# A nanobody against Cmr5, mutant by mutant

The target is the CRISPR type III-B/RAMP module-associated protein Cmr5 from Cyclobacteriaceae: MNKRIEQMIPLAFSAVEESQGLVENGAISKQYNGYIASFGASVVLSGMLMSLIYNHRNSTDQHRVRSEKDKSPLFRALFQVVKQYRNDTASQSGDLLAYYQACTDKRLLKSQIMDAAVAIKLVVRTFKLVD

The starting binder is a nanobody (VHH): QVQLQESGGGLVQAGGSLRLSCKASGITVSRFFMTWYRQAPGKERELVALISEKGSLLTVDSVKGRFTISRDNVQNTVYLEMNNLKPEDTAVYYCNAVDMRTRASYWGQGTQVTVSS

The predicted pose of the binder on its target:
């Protein structure tokens, strides 16, 4: 396991537990395990920008917090891990897509997002997964 | 005045077992993110196993099935049960406690584990 992923694992535990709608009754929907794996594959096939656009959810379109339909709890956790790892308290971006678009060093940020996704995947699998 | 005291290290033959203990004072282990790390001579410190405040466990692939992390809230102690030890497990093992709300981090002094072939 690379050093950045190790450093992100505690941040990922915090982010997963704090993201509203992700952990419910001590469990995580199996769909979120699938979504984080699909995100990694999507970045390889389509690049970071298109993967973030594709997985982006407008909060005004969301009327439920159930994990089967809404990917936003997962991507809020991903954003939190990346911001905390970078110690970035100055950013005004509201989500990971906006954060990526505003970043000047996109190569480094892409690698940090991918490592954060691995850390979140590892953490999600430590929870009880439910249908 | 937070203190973490590791114990239980020593010299053991390959295939043997050890149980490391991390006794905490000044914090309650069930309220902290507890991690075992190790550092072999000439290598960077690496994560081995962890237990979250909520009791979720993670063990790295290199020790999965051989090492088990656990927590005893009455004794305020975190354990690392190490079975089927290999020479490559030789390292100083460190206990780490992190308050995930404040990011305050505490380290023990380490305990030496030596596995002879």
């Amino acid at each position: 396991m690379n050093k950045r992923i190790e450093q992100m694992i505690p941040l990922a535990f915090s982010a997963v537990e704090e993201s509203q709608g992700l952990v419910e009754n001590g469990a995580i929907s199996k769909q979120y395990n699938g979504y984080i794996a699909s995100f990694g594959a999507s970045v390889v096939l389509s690049g970071m920008l298109m993967s973030l656009i594709y997985n982006h959810r407008n909060s005004t379109d969301q009327h439920r917090v159930r994990s089967e339909k809404d990917k936003s709890p997962l991507f809020r956790a991903l954003f939190q891990v990346v911001k905390q790892y970078r110690n970035d308290t100055a950013s005004q971006s509201g989500d990971l897509l906006a954060y990526y678009q505003a970043c000047t060093d996109k190569r480094l940020l892409k690698s940090q997002i991918m490592d954060a996704a691995v850390a979140i995947k590892l953490v999600v699998r430590t929870f009880k997964l439910v249908d | 005045q937070v203190q973490l005291q590791e114990s239980g290290g020593g010299l053991v033959q390959a295939g043997g077992s050890l149980r490391l203990s991390c006794k905490a004072s000044g914090i309650t282990v069930s309220r902290f993110f507890m991690t075992w790390y190790r550092q072999a001579p000439g290598k960077e410190r690496e994560l081995v196993a962890l237990i979250s405040e909520k009791g979720s466990l993670l063990t790295v692939d290199s020790v999965k099935g051989r090492f088990t992390i656990s927590r005893d809230n009455v004794q305020n102690t975190v354990y690392l049960e190490m079975n089927n030890l290999k020479p490559e497990d030789t390292a100083v093992y460190y206990c780490n406690a992190v308050d995930m709300r404040t990011r305050a981090s505490y380290w023990g002094q380490g305990t030496q584990v030596t596995v002879s072939s």

The site on the target is mostly helical. It offers nonpolar side chains (Ile9, Pro10, Leu11, Phe13, Leu122, Val123, Phe127) alongside polar and acidic ones (Glu6, Glu17, Gln84, Asn87, Thr126).

All structures and binding changes here come from a computational model, and none is measured. Numbering runs sequentially along each chain, with no antibody scheme. Each mutant is compared with its parent, the best design so far, and the mutations fall in the binder's recognition loops, CDR1 to CDR3.

## K54A

K54A in CDR2 likely makes a poorer binder than the parent. Neither design can be placed reliably on the target, so contacts cannot explain the cost of removing this long, positive side chain. Lys54 stays.

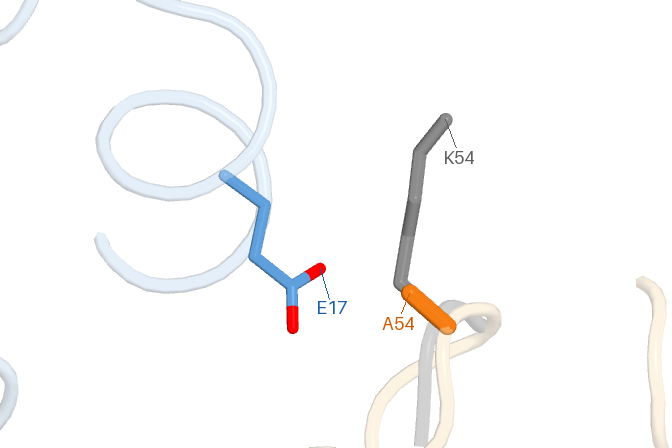
K54A near target Glu17, with the old binder laid onto the new pose; close-ups show old side chains in gray, new ones in orange and target residues in blue. The close-ups each come from a single predicted structure, whose polar contacts are dashed; the text follows the consensus of the predictions, so the two can differ.

## S56R and L57I

With S56R and L57I in CDR2, the target is predicted to be held far more tightly. A well-defined complex now emerges. Binder Arg56 lies against target Phe13 and Phe127 and forms a salt bridge with Glu17, while binder Ile57 only grazes target Thr126.

Arginine suits this spot because its long side chain can rest on aromatic rings while its charged tip reaches an acid. It is the plausible source of the gain, although the mutations are not tested separately. This mutant becomes the parent.

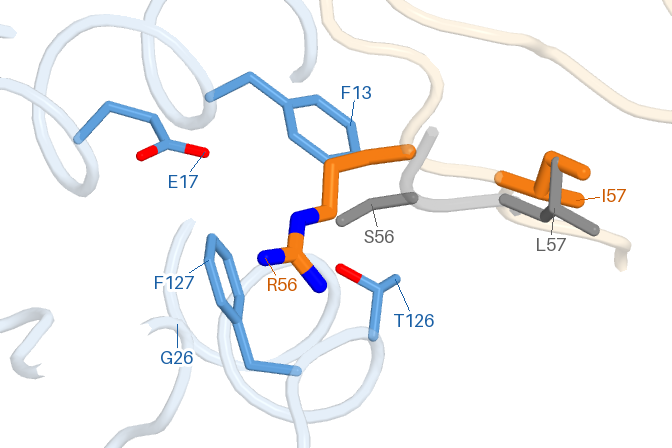
S56R and L57I with target Phe13, Glu17, Thr126 and Phe127.

## L50I, K54M, R56K and R103L

The L50I, K54M, R56K and R103L mutant shows greatly reduced predicted binding. In CDR2, Lys56 keeps the salt bridge to target Glu17 but leaves the phenylalanines, Ile50 only brushes target Phe13, and Met54 loses lysine's contact with Glu17. In CDR3, Leu103 trades a hydrogen bond to the backbone of target Gln84 for contacts with Gln7, Leu11 and Tyr85.

The whole binder shifts. Its Leu58 and Val98 gain packing, but its framework residues Arg45 and Leu47 lose backbone hydrogen bonds to target Lys3 and Glu6. The new contacts apparently do not repay the losses, and the parent stays.

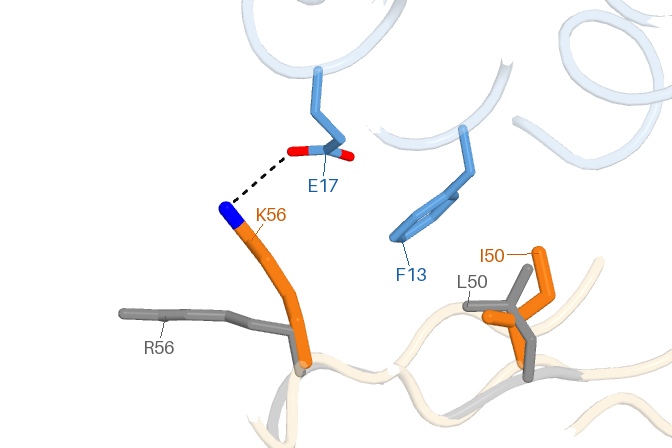
R56K and L50I with target Phe13 and Glu17, the old binder laid onto the new pose.

## L50W, R56P and R103H

L50W, R56P and R103H together likely give a far poorer binder. The mutant has no dependable placement and is dropped. Proline cannot replace Arg56's salt bridge, and tryptophan may be too bulky where Leu50 meets target Phe13.

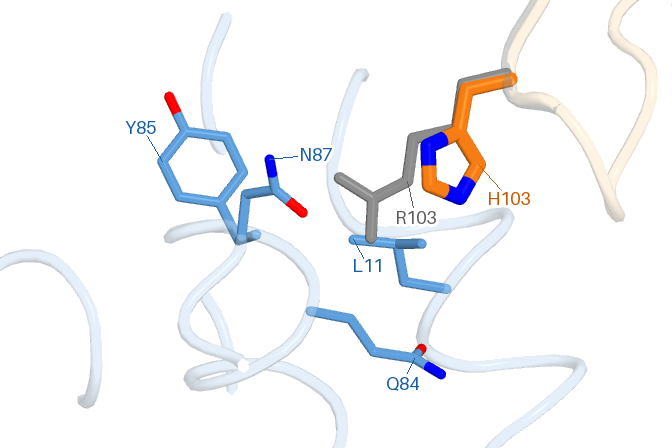
R103H laid onto the parent's pose, with target Leu11, Gln84, Tyr85 and Asn87.

## R56Y and I57F

Should R56Y and I57F be adopted, the target is expected to be held more weakly. Binder Tyr56 still rests on target Phe13 and Phe127, but the salt bridge to Glu17 is gone. Binder Phe57, like isoleucine, hardly reaches target Thr126, and binder Leu50 gains contact with target Ile9.

Because the aromatic packing survives, the decline suggests that charge matters at position 56, though I57F may contribute. Neither mutation is kept.

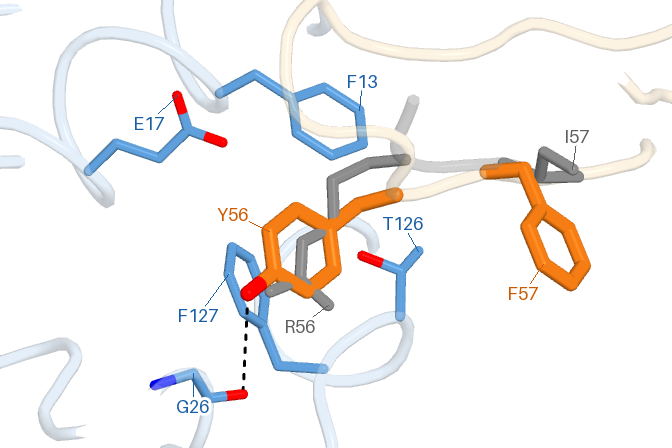
R56Y and I57F with target Phe13, Glu17, Thr126 and Phe127.

## F33I, R56V, M100L and R103N

The F33I, R56V, M100L and R103N mutant shows much weaker modelled binding. In the parent, Phe33 in CDR1 covers target Pro10 and Phe13, and Met100 in CDR3 covers Pro10 and Leu11. The mutant alters both, removes two interface arginines and finds no clear pose. No single mutation can be blamed, and none is retained.

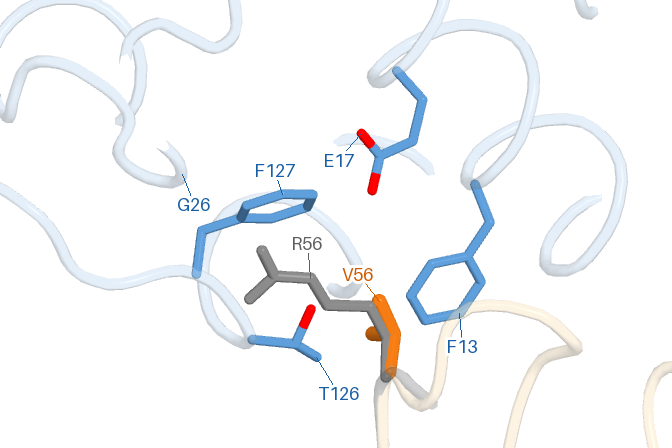
R56V laid onto the parent's pose, with target Phe13, Glu17, Thr126 and Phe127.

## F33W and R103T

F33W with R103T is likely far poorer than the parent. The pose becomes uncertain even with Arg56 present, so that residue alone seems insufficient. Tryptophan may fit badly against target Pro10 and Phe13, and threonine is probably too short to reach the backbone of target Gln84. The parent stands.

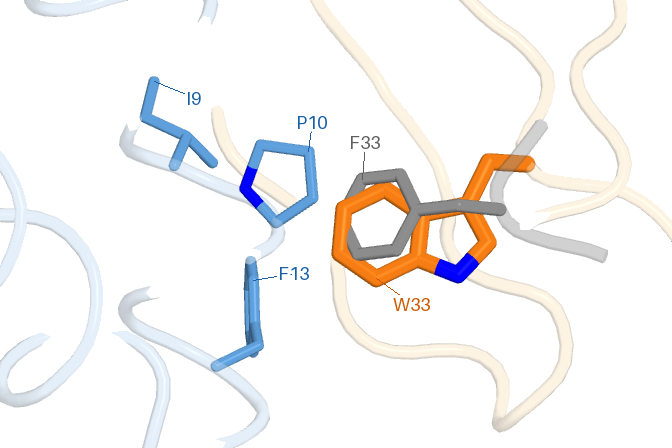
F33W with target Ile9, Pro10 and Phe13.

## F33N, S52N, L58V and R103S

With F33N, S52N, L58V and R103S, the predicted hold on the target is far weaker. Binder Asn33 keeps target Pro10 but loses Phe13, which binder Asn52 still touches. Binder Val58 moves from target Leu122 and Thr126 to Ile9 and Phe13, and binder Ser103 makes no lasting contact.

Binder Lys54 gains a salt bridge to target Glu17, and Arg56 a hydrogen bond to the backbone of target Thr126. These polar gains seem unable to offset the lost contacts, and the mutant is set aside.

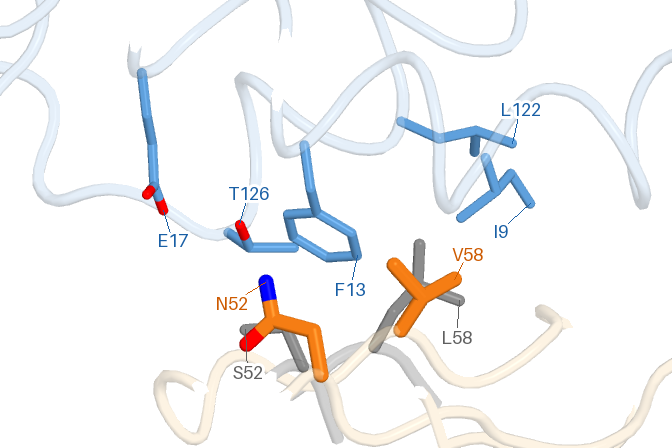
L58V and S52N with target Ile9, Phe13, Glu17, Leu122 and Thr126.

## S52R

The S52R mutant shows sharply reduced computed binding. The parent's small Ser52, in CDR2, sits directly against target Phe13, and with arginine there no convincing complex forms. Crowding is a likely cause: even near target Glu17, a positive side chain needs room. Ser52 stays.

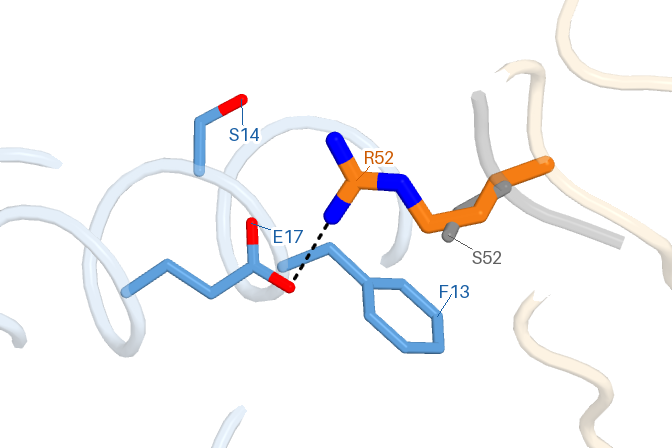
S52R with target Phe13, Ser14 and Glu17.

## S52G and R56G

S52G and R56G likely make a much poorer binder. Both side chains touch target Phe13 in the parent, and without them the pose is unresolved. Glycine also removes the salt bridge and may loosen CDR2. The pair is discarded.

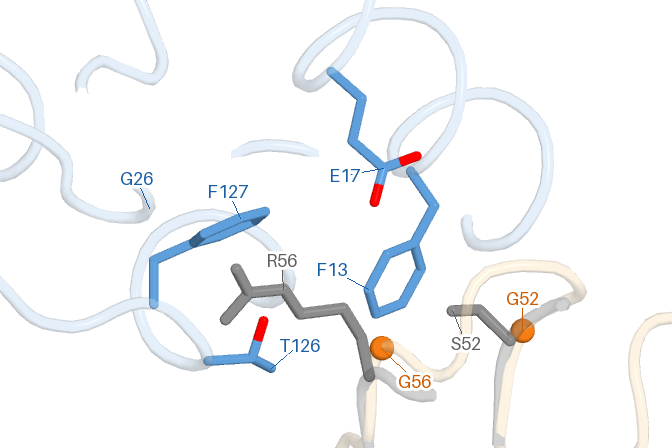
R56G and S52G with target Phe13, Glu17, Thr126 and Phe127.

## F33V, L50Y and L58M

Should F33V, L50Y and L58M be adopted, a far weaker hold is expected. In the parent, Phe33 and Leu50 meet target Phe13, while Leu58 meets target Leu122 and Thr126. The replacements are largely hydrophobic too, yet give no reliable pose, which suggests that shape matters as well. The parent is unchanged.

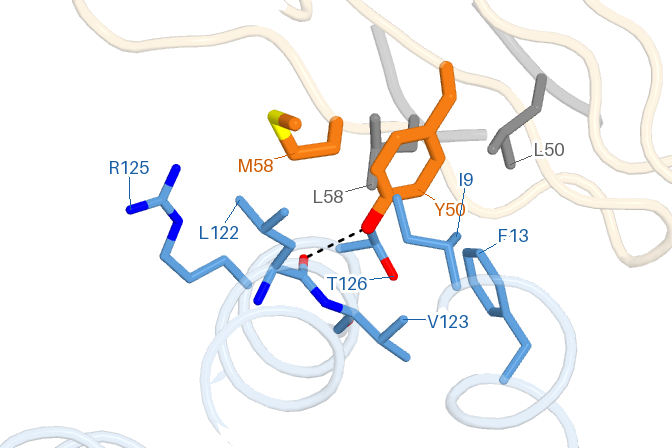
L58M and L50Y with target Ile9, Phe13, Leu122, Val123 and Thr126.

## V29F, S52T and D99N

The V29F, S52T and D99N mutant shows improved predicted binding. Binder Thr52 keeps serine's contact with target Phe13, binder Leu58 now reaches that ring too, and binder Lys54 stops packing against target Glu17. Positions 29 in CDR1 and 99 in CDR3 make no stable contact before or after.

Threonine's extra methyl group may fill space without crowding, but indirect effects of the other mutations are also possible. All three pass into the new parent.

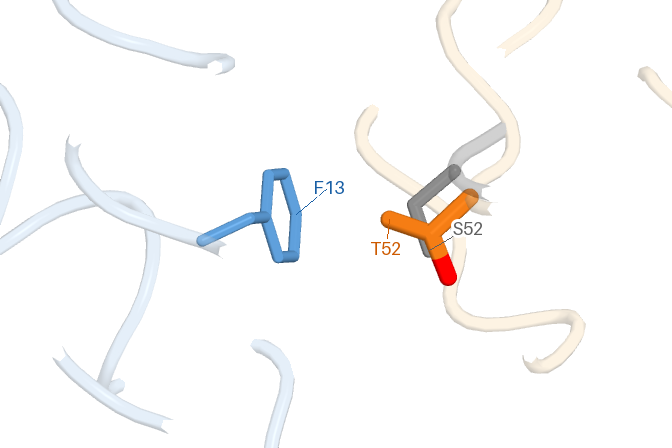
S52T with target Phe13.

## L50E, K54Y and R56F

L50E, K54Y and R56F likely yield a far poorer binder. In the current parent, Lys54 and Arg56 both form salt bridges with target Glu17, and Arg56 hydrogen-bonds to the backbone of target Thr126. The mutant removes both charges and puts an acid where Leu50 meets the nonpolar target Pro10 and Phe13. It cannot be placed with confidence and is dropped.

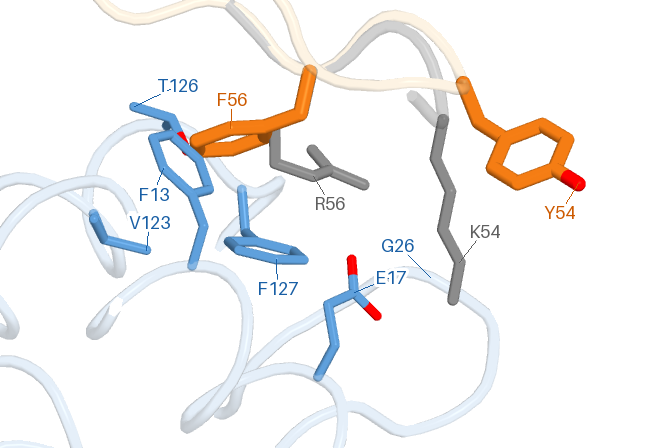
R56F and K54Y laid onto the parent's pose, with target Phe13, Glu17, Thr126 and Phe127.

## F33I, L50H and R56L

With F33I, L50H and R56L, the target is predicted to be held much more weakly. No settled pose remains. Over target Pro10 and Phe13, the binder loses the Phe33 ring and gains a polar histidine, while Leu56 cannot pair with target Glu17. Any of these could matter, and the parent stays.

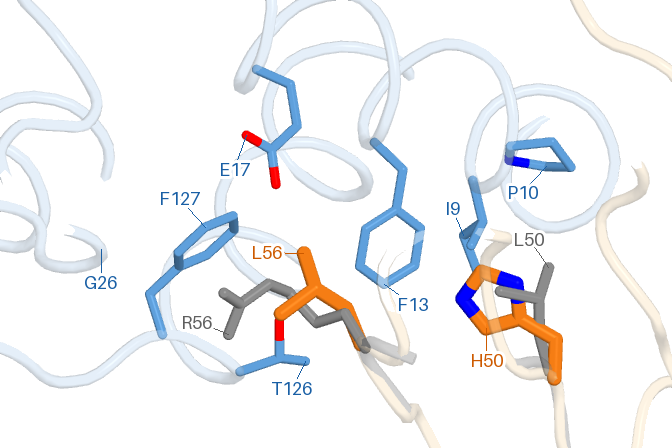
R56L and L50H laid onto the parent's pose, with target Ile9, Pro10, Phe13, Glu17 and Phe127.

## T28N, L50I, M100I and T102L

The T28N, L50I, M100I and T102L mutant shows stronger modelled binding. Binder Ile50 retains target Pro10 and Phe13, and binder Ile100 retains target Pro10 and Leu11. Positions 28 in CDR1 and 102 in CDR3 still have no persistent contact.

The unchanged partners do not explain the gain, though isoleucine's more restricted side chain may fit better. L50I also appeared in a much poorer mutant earlier, a reminder that a group's outcome is no verdict on each member. All four mutations are carried forward.

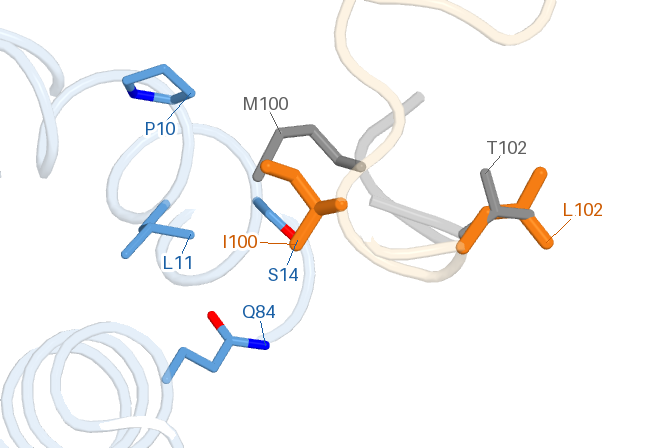
M100I and T102L with target Pro10, Leu11, Ser14 and Gln84.

## E53P

E53P in CDR2 likely makes a better binder than the parent. Neither glutamate nor proline steadily touches the target, but contacts change elsewhere. Binder Ile50 gains target Ile9, binder Leu58 gains target Val123, and binder Arg103 regains its hydrogen bond to the backbone of target Gln84. Binder Lys54 loses its salt bridge to target Glu17.

Proline may stiffen the loop in a useful shape, or removing a negative charge may help near an acidic part of the target. The mutation is kept.

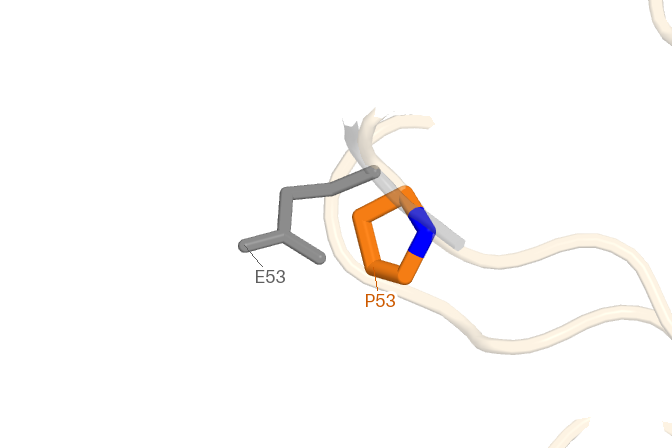
E53P, with no target residue close enough to draw.

## What this target wants from a binder

The best design carries T28N, V29F, L50I, S52T, E53P, S56R, L57I, D99N, M100I and T102L. Its interface is confidently modelled, and it is predicted to bind far better than the starting nanobody.

Its sequence is: QVQLQESGGGLVQAGGSLRLSCKASGINFSRFFMTWYRQAPGKERELVAIITPKGRILTVDSVKGRFTISRDNVQNTVYLEMNNLKPEDTAVYYCNAVNIRLRASYWGQGTQVTVSS

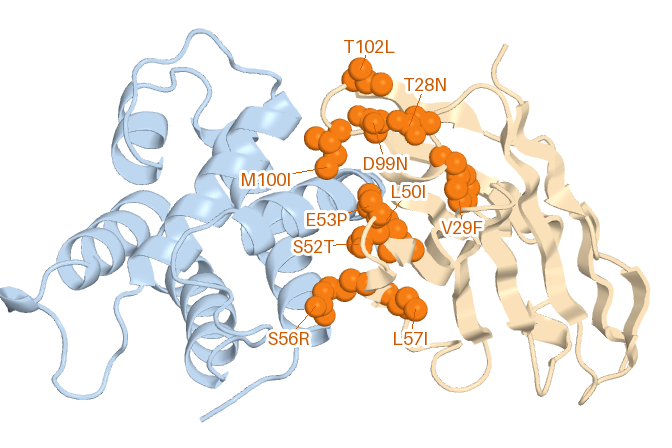
The final complex, with the target in pale blue, the binder in pale orange and side chains that differ from the start as orange spheres.

The predictions favor surrounding target Phe13 with closely fitting binder side chains: phenylalanine at 33, a small residue such as threonine at 52, arginine at 56 and leucine at 58. Arg56 combines aromatic packing with a salt bridge to target Glu17 and a hydrogen bond to the Thr126 backbone. Leu58 extends the contact to target Leu122, Val123 and Thr126.

They also favor medium-sized aliphatic residues at binder positions 50 and 100, over target Ile9, Pro10 and Leu11. Binder Leu47 and Arg103 add hydrogen bonds to target Glu6 and Gln84, and proline at binder position 53 appears to help indirectly.

The predictions argue against arginine at 52. They also disfavor replacing Phe33, Arg56 or Arg103, or putting aromatic or charged residues at 50, although those cautions rest on mutants with several changes at once.